Side-chain changes in a minibinder against a Rhodobacterales response regulator

The target is a response regulator from Rhodobacterales.

Target sequence: MRQKILILEDSTLLAMLIEDTLEMAGYDDYILCKSEQAALAAITTEKPTFALLDFNLGDNLNSLRVAKALRDNAVPFFFLTGYSENLGIIPENLGEVRIVNKPFKTADLANLIKQQLSAPDASEDNG

Starting binder sequence: SPSIEEIVEEVIEYLLSEKKVNPNFEKVKEEELEVFMELLRRRGVSEEEAERLREYVLEVVERN

Folding the sequences together gives this model.
Amino acid sequence: MRQKILILEDSTLLAMLIEDTLEMAGYDDYILCKSEQAALAAITTEKPTFALLDFNLGDNLNSLRVAKALRDNAVPFFFLTGYSENLGIIPENLGEVRIVNKPFKTADLANLIKQQLSAPDASEDNG
Amino acid sequence: SPSIEEIVEEVIEYLLSEKKVNPNFEKVKEEELEVFMELLRRRGVSEEEAERLREYVLEVVERN
């Protein structure tokens, strides 16, 4: 299955690290979105098959609206979270959600992504 | 792939932008600098040179 991976991240540096991680995992088709609006548009226009969402988008915004849109389109995703983020606001109706803490080692994230995308019956699916 | 210079410029721009608006700036700075150091390591920058670049970034951000 060819993967098209949506990255929602407003930090250029973290986006670079995520791109390195995806290339290490063997995925070279990805779309960087730096805003909620860009990510919502890309879900419909680019039809990603997986996503990595920075949970905090700055200015007290989070990526929960994008996560809901991905779930509504049956697209699995991971949240990337910072040290002190309040994860209690993640709605239960998103189901089981994989959360990856920042900072992360690229090898570890690459392995998680490969496990998620290589195991179509994985119980860790967000949807 | 971005050059080391581009990585340095991007981290400075991002941190200065966050410094103006983010009440949790010190935490954002710590997290971004860890990403910065990992990016430098992946580009083959020695730990010594990476630490010098980190100190340069901090000095620019703190001064402005």
């Amino acid at each position: 299955m060819r993967q098209k991976i949506l990255i929602l991240e407003d930090s250029t540096l973290l986006a670079m690290l995520i791109e390195d991680t995806l290339e290490m995992a063997g995925y070279d088709d990805y779309i960087l979105c730096k805003s909620e609006q860009a990510a919502l548009a890309a879900i419909t226009t680019e039809k990603p098959t997986f996503a990595l969402l920075d949970f905090n988008l700055g200015d007290n915004l989070n990526s929960l609206r994008v996560a809901k849109a991905l779930r509504d389109n049956a697209v699995p995703f991971f949240f990337l979270t910072g040290y002190s983020e309040n994860l209690g606001i993640i709605p239960e109706n998103l189901g089981e959600v994989r959360i990856v803490n920042k900072p992360f080692k690229t090898a570890d994230l690459a392995n998680l992504i490969k496990q998620q995308l290589s195991a179509p019956d994985a119980s860790e699916d967000n949807g | 792939s971005p050059s080391i210079e581009e990585i340095v410029e991007e981290v400075i721009e991002y941190l200065l932008s966050e410094k103006k608006v983010n009440p949790n700036f010190e935490k954002v700075k710590e997290e971004e600098l860890e990403v910065f150091m990992e990016l430098l390591r992946r580009r083959g920058v020695s730990e010594e040179e990476a630490e010098r670049l980190r100190e340069y970034v901090l000095e620019v951000v703190e001064r402005n």

All effects described here are computed from the interfaces of predicted structures, not measured.

Mutant 1. Per the model, V35->A in the binder's second helix probably impairs recognition of the target. Alanine offers less nonpolar surface than valine, but neither the starting design nor this mutant settles into a reliable pose, so no contact can explain the drop.

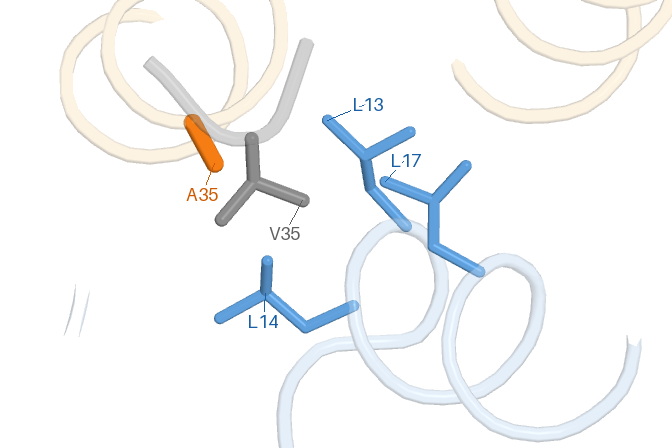
V35->A near target L13, L14 and L17, with the old side chain gray, the new one orange and target residues blue. The close-ups each come from a single predicted structure, whose polar contacts are dashed; the description keeps to bonds found in a majority of the models.

Mutant 2. Under M37->L and L39->M, both in the second helix, the predicted affinity moves downward. These mutations change shape while keeping both positions hydrophobic. The pose is still uncertain and offers no explanation, so the starting design stays.

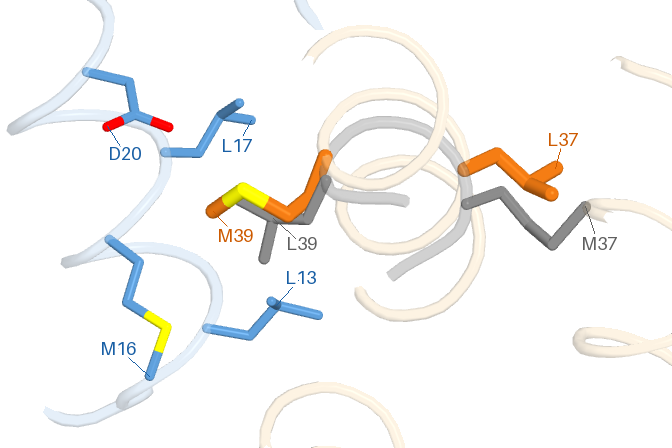
M37->L and L39->M, with target L13, M16, L17 and D20.

Mutant 3. One would expect the variant with N24->M and E32->M to bind more tightly than the starting design. A defined pose now appears. Binder M32, in the second helix, packs against target L13 and P103, a nonpolar patch that plausibly suits methionine better than charged glutamate. Binder M24, in a loop, makes no lasting contact, though its contribution cannot be ruled out. Both mutations are carried forward.

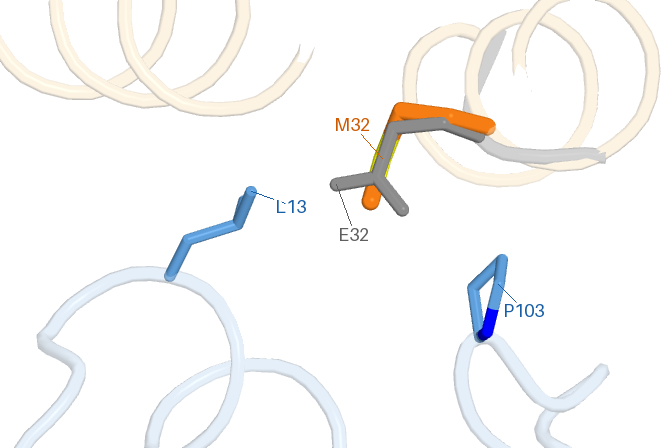
E32->M with target L13 and P103, the two designs superimposed.

Mutant 4. Together, K27->N and R43->F in the second helix leave the binder's predicted hold much looser than that of the best design so far. Binder K27 only grazes target Y83, whereas R43 forms a salt bridge with target D20. The mutant has no reliable pose. Phenylalanine cannot pair with aspartate, which makes the lost bridge a likely cause, although the mutations are not separated.

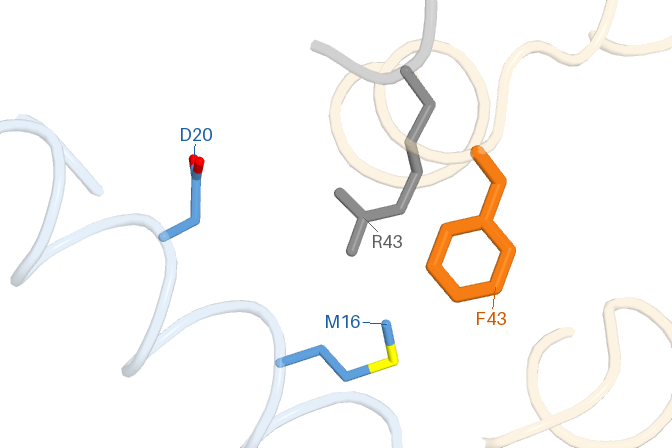
R43->F with target M16 and D20.

Mutant 5. Per the model, I7->F with E34->K probably impairs recognition severely. Before the change, binder I7 in the first helix rests on target M16, and E34 in the second forms a salt bridge with target K105. Afterward, the pose is undefined. A bulky ring may fit poorly against the methionine, or the new lysine may repel the target's lysine.

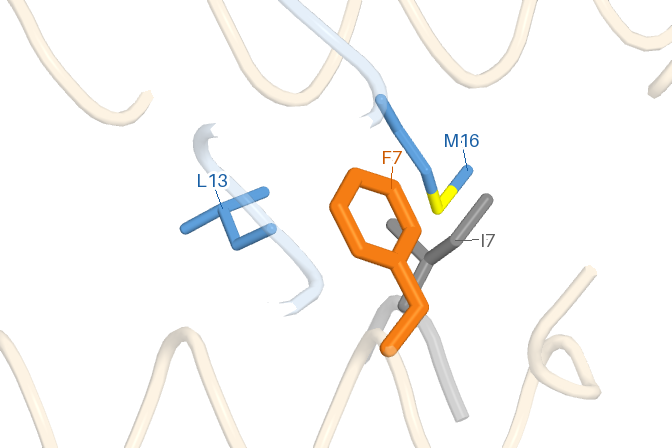
I7->F with target L13 and M16.

Mutant 6. Under E31->R, the computed affinity falls steeply. The binder's glutamate, in the second helix, hydrogen-bonds to target Y83, and with arginine the model finds no dependable pose. A long, positive side chain may be hard to accommodate beside this loop, especially with target K105 nearby.

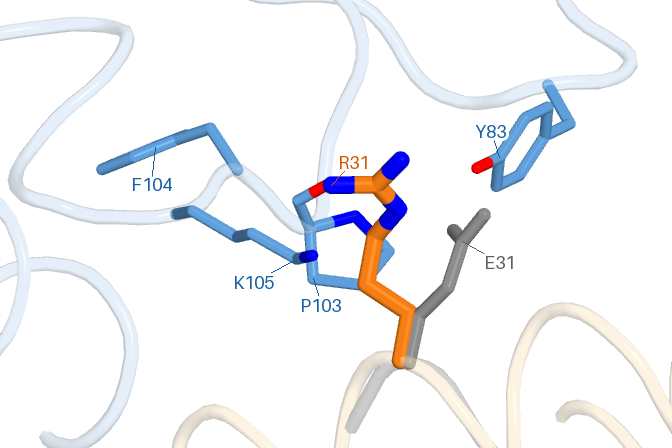
E31->R with target Y83, P103, F104 and K105, the two designs superimposed.

Mutant 7. One would expect the variant with E34->D and E38->D to bind about as tightly as the best design so far. Binder E34 forms a salt bridge with target K105, while E38, also in the second helix, hydrogen-bonds to and packs against target T106. The aspartates keep the charge but are shorter and only brush these partners, suggesting that the close contacts add little here. The glutamates are retained.

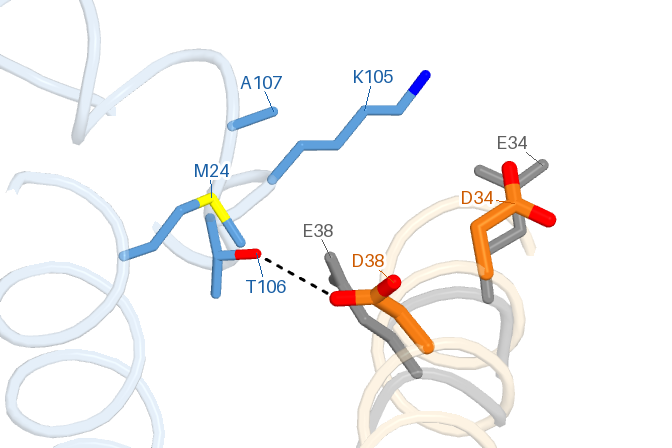
E34->D and E38->D, with target M24, K105, T106 and A107.

Mutant 8. The pair E31->I and R42->K leaves the modelled hold much tighter. Binder position 31 trades its hydrogen bond to target Y83 for packing against Y83 and P103, rings that should suit a nonpolar partner. Farther along the helix, K42 keeps arginine's contact with target D20 and adds a salt bridge to target E23. Binder M24 now reaches target Y83, while binder E10 and L39 lose contact with target T12 and L17, respectively. Either mutation could drive the gain, and both are kept.

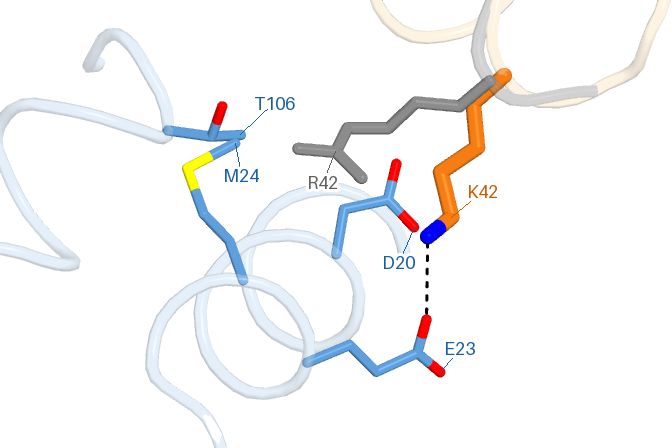
R42->K with target D20, E23, M24 and T106.

Mutant 9. Per the model, E10->M in the first helix probably enhances recognition greatly. The glutamate lies against target L13, whereas methionine covers both T12 and L13, and binder I31 also gains contact with target F104. The likely benefit is that a flexible, nonpolar side chain replaces a charge beside the leucine. This becomes the best design so far.

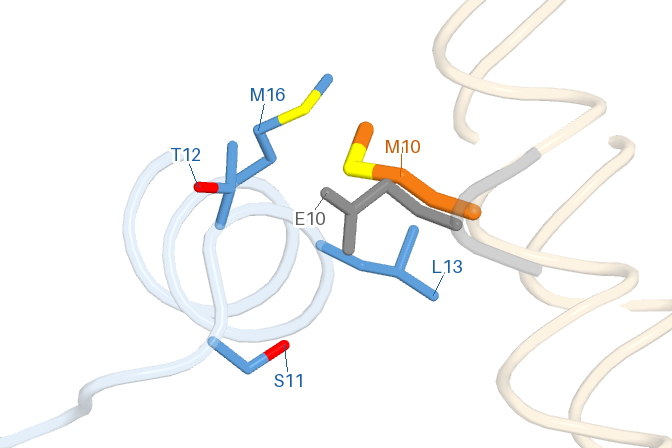
E10->M with target S11, T12, L13 and M16.

Mutant 10. Under M24->K and K42->Y, the predicted affinity drops sharply. The binder's loop position 24 still touches target Y83, but now carries a charge. Binder Y42 packs against target D20 and M24 and gives up the salt bridge to E23. Binder I31 also loses target F104, and R43 loses target M16. Removing a positive charge from this acidic patch may be costly, though both mutations could contribute.

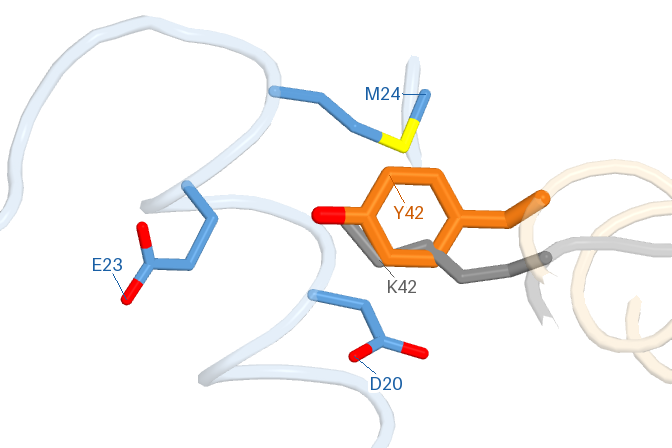
K42->Y with target D20, E23 and M24.

Mutant 11. One would expect the variant with P2->Y and R63->N to bind more weakly than the best design so far. Binder P2, in the N-terminal loop, packs against target M16, while tyrosine lies against target T12 instead, perhaps a poorer hydrophobic partner. Position 63, in the third helix, has no persistent target contact with either side chain, so any effect there is probably indirect.

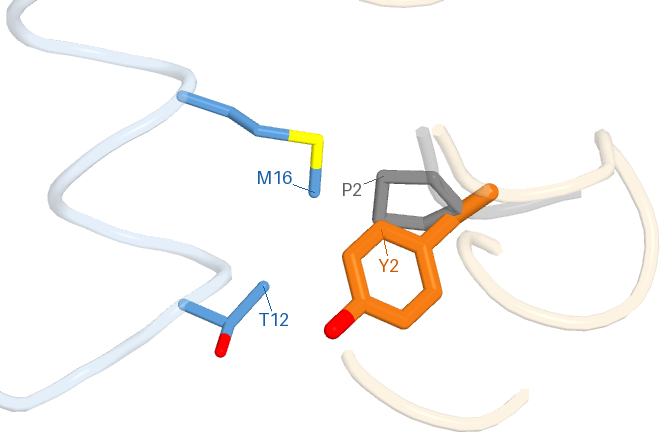
P2->Y with target T12 and M16.

Mutant 12. V35->I leaves the predicted hold far looser. The binder's valine packs against target L17, and isoleucine extends to target P103, F104 and K105 as well. Binder L39 gains target L17 and K42 bridges to target D20, but I31 loses target F104, and R43 loses both target M16 and its salt bridge to D20. The extra bulk seems to shift the helix, so a side chain that touches more can still fit worse.

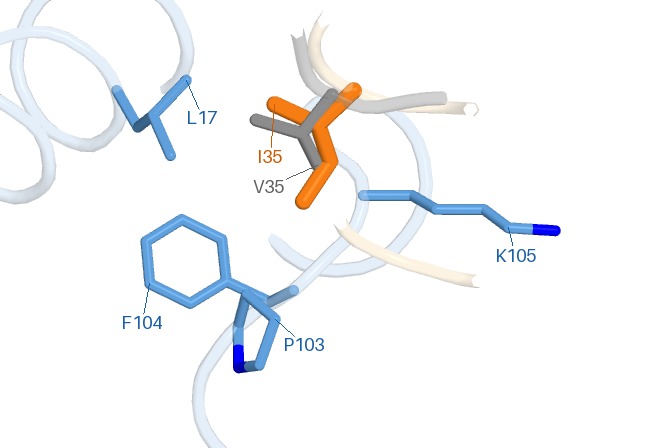
V35->I with target L17, P103, F104 and K105.

Mutant 13. Per the model, Y14->W with M24->F probably impairs recognition. Both larger side chains keep the same partners: target L13 and P103 for position 14 in the first helix, and target Y83 for position 24. Binder K42 gains a salt bridge to target D20, while I31 loses target F104. The added bulk may disturb neighboring packing, but the contacts give no clear cause.

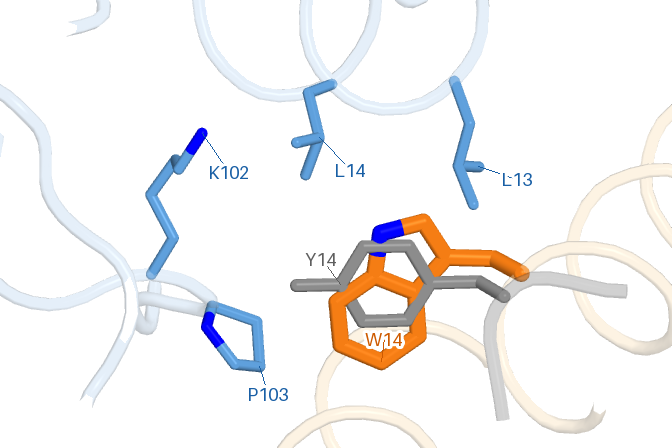
Y14->W with target L13, L14, K102 and P103.

Mutant 14. Under R43->V, the computed affinity moves far downward. The binder's arginine both packs against target M16 and forms a salt bridge with D20, while the short valine reaches neither. Binder I31 also loses target Y83, and E38 loses its hydrogen bond to the target T106 backbone. New contacts from binder K42 to target D20 and from L39 to target L17 do not compensate. This lone mutation suggests that position 43 needs reach and positive charge, consistent with mutant 4.

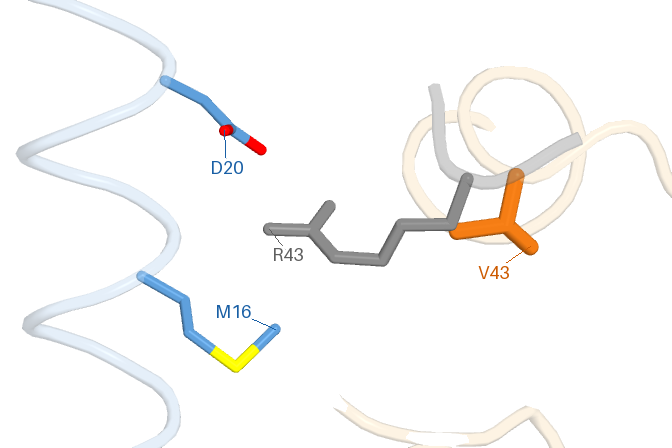
R43->V with target M16 and D20.

Mutant 15. One would expect the variant with V35->L and L39->K to bind more weakly than the best design so far. Binder L35 stays on target L17, and K39 keeps leucine's contact with target M16 while bridging to D20, as K42 now does too. Binder I31 and M32 gain some packing, but R43 loses target M16, E34 its bridge to target K105, and E38 its bond to the target T106 backbone. Bulk at 35 or crowded charges around D20 may be responsible.

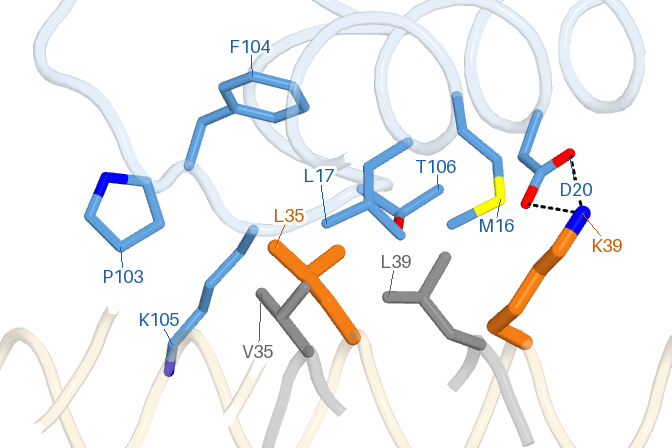
V35->L and L39->K, with target M16, L17, D20, P103, F104, K105 and T106.

Mutant 16. V35->N leaves the modelled hold about as it was. Asparagine still packs against target L17 and adds a hydrogen bond to the target F104 backbone. Binder M32 and L39 gain target L17, and I31 trades target Y83 for K105, while E34 loses its salt bridge and E38 its backbone bond. Gains and losses appear to cancel, so a compact polar residue seems tolerable here. Valine is retained.

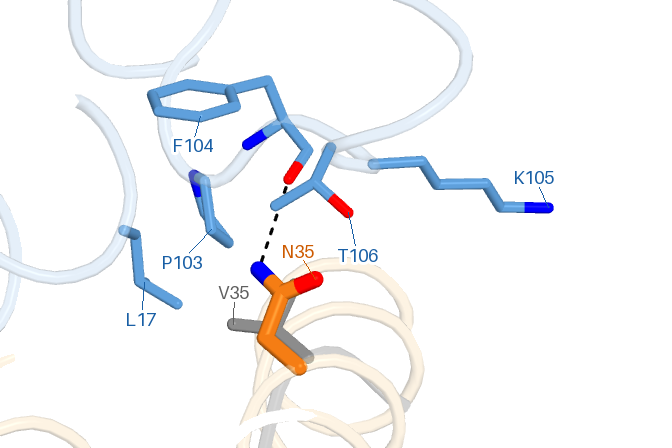
V35->N with target L17, P103, F104, K105 and T106.

Mutant 17. Per the model, K27->L with L39->R probably impairs recognition substantially. Binder position 27 packs against target Y83 either way, while R39 abandons target M16 for a salt bridge with D20. Binder K42 also bridges to D20 and I31 gains target K105, but R43 loses target M16 and E38 its backbone bond. As in mutant 15, extra charge near D20 may not repay disturbed packing, although K27->L could share the cost.

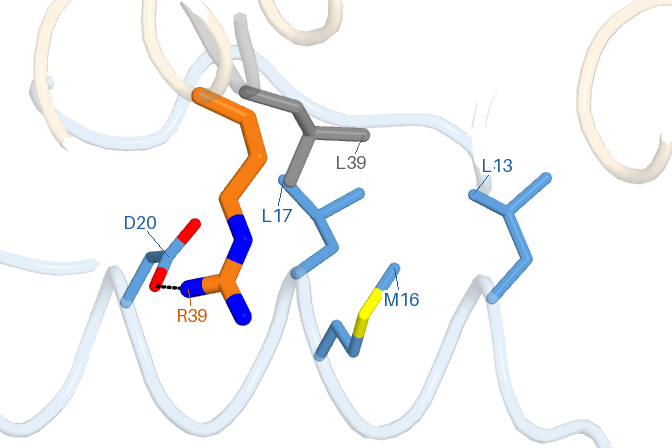
L39->R with target L13, M16, L17 and D20.

The best design overall is mutant 9, which carries E10->M, N24->M, E31->I, E32->M and R42->K. It has a confidently modelled interface and is predicted to bind far better than the starting design.

Final binder sequence: SPSIEEIVEMVIEYLLSEKKVNPMFEKVKEIMLEVFMELLRKRGVSEEEAERLREYVLEVVERN

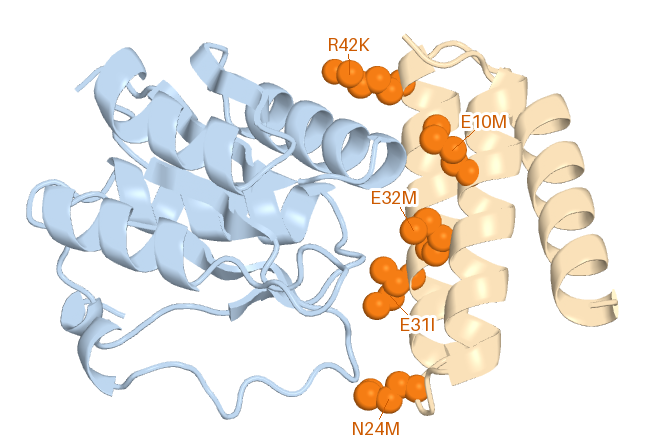
The final complex, with the target pale blue, the binder pale orange and side chains that differ from the start as orange spheres.

The predictions favor a nonpolar center with charged partners at its edge. Binder M10, V11, Y14 and M32 cover target L13, while P2, I7 and L39 rest on target M16. Binder M24, K27, V28 and I31 gather around target Y83, with I31 also reaching P103 and F104. Uncharged, hydrophobic side chains are preferred at 10, 31 and 32, though only the mutation at 10 is isolated. Position 35, against target L17, suits a compact residue such as valine or asparagine.

At the edge, the predictions favor long, positive side chains at binder 42 and 43 for target E23 and D20, with the clearest support for R43. Acidic residues at 34 and 38 face target K105 and T106, and their length seems less important. The model disfavors arginine at 31, alanine or added bulk at 35, and loss of the arginine at 43. Paired mutations also caution against positive charge at 34 or 39 and larger aromatic side chains at 2, 7, 14, 24 or 42.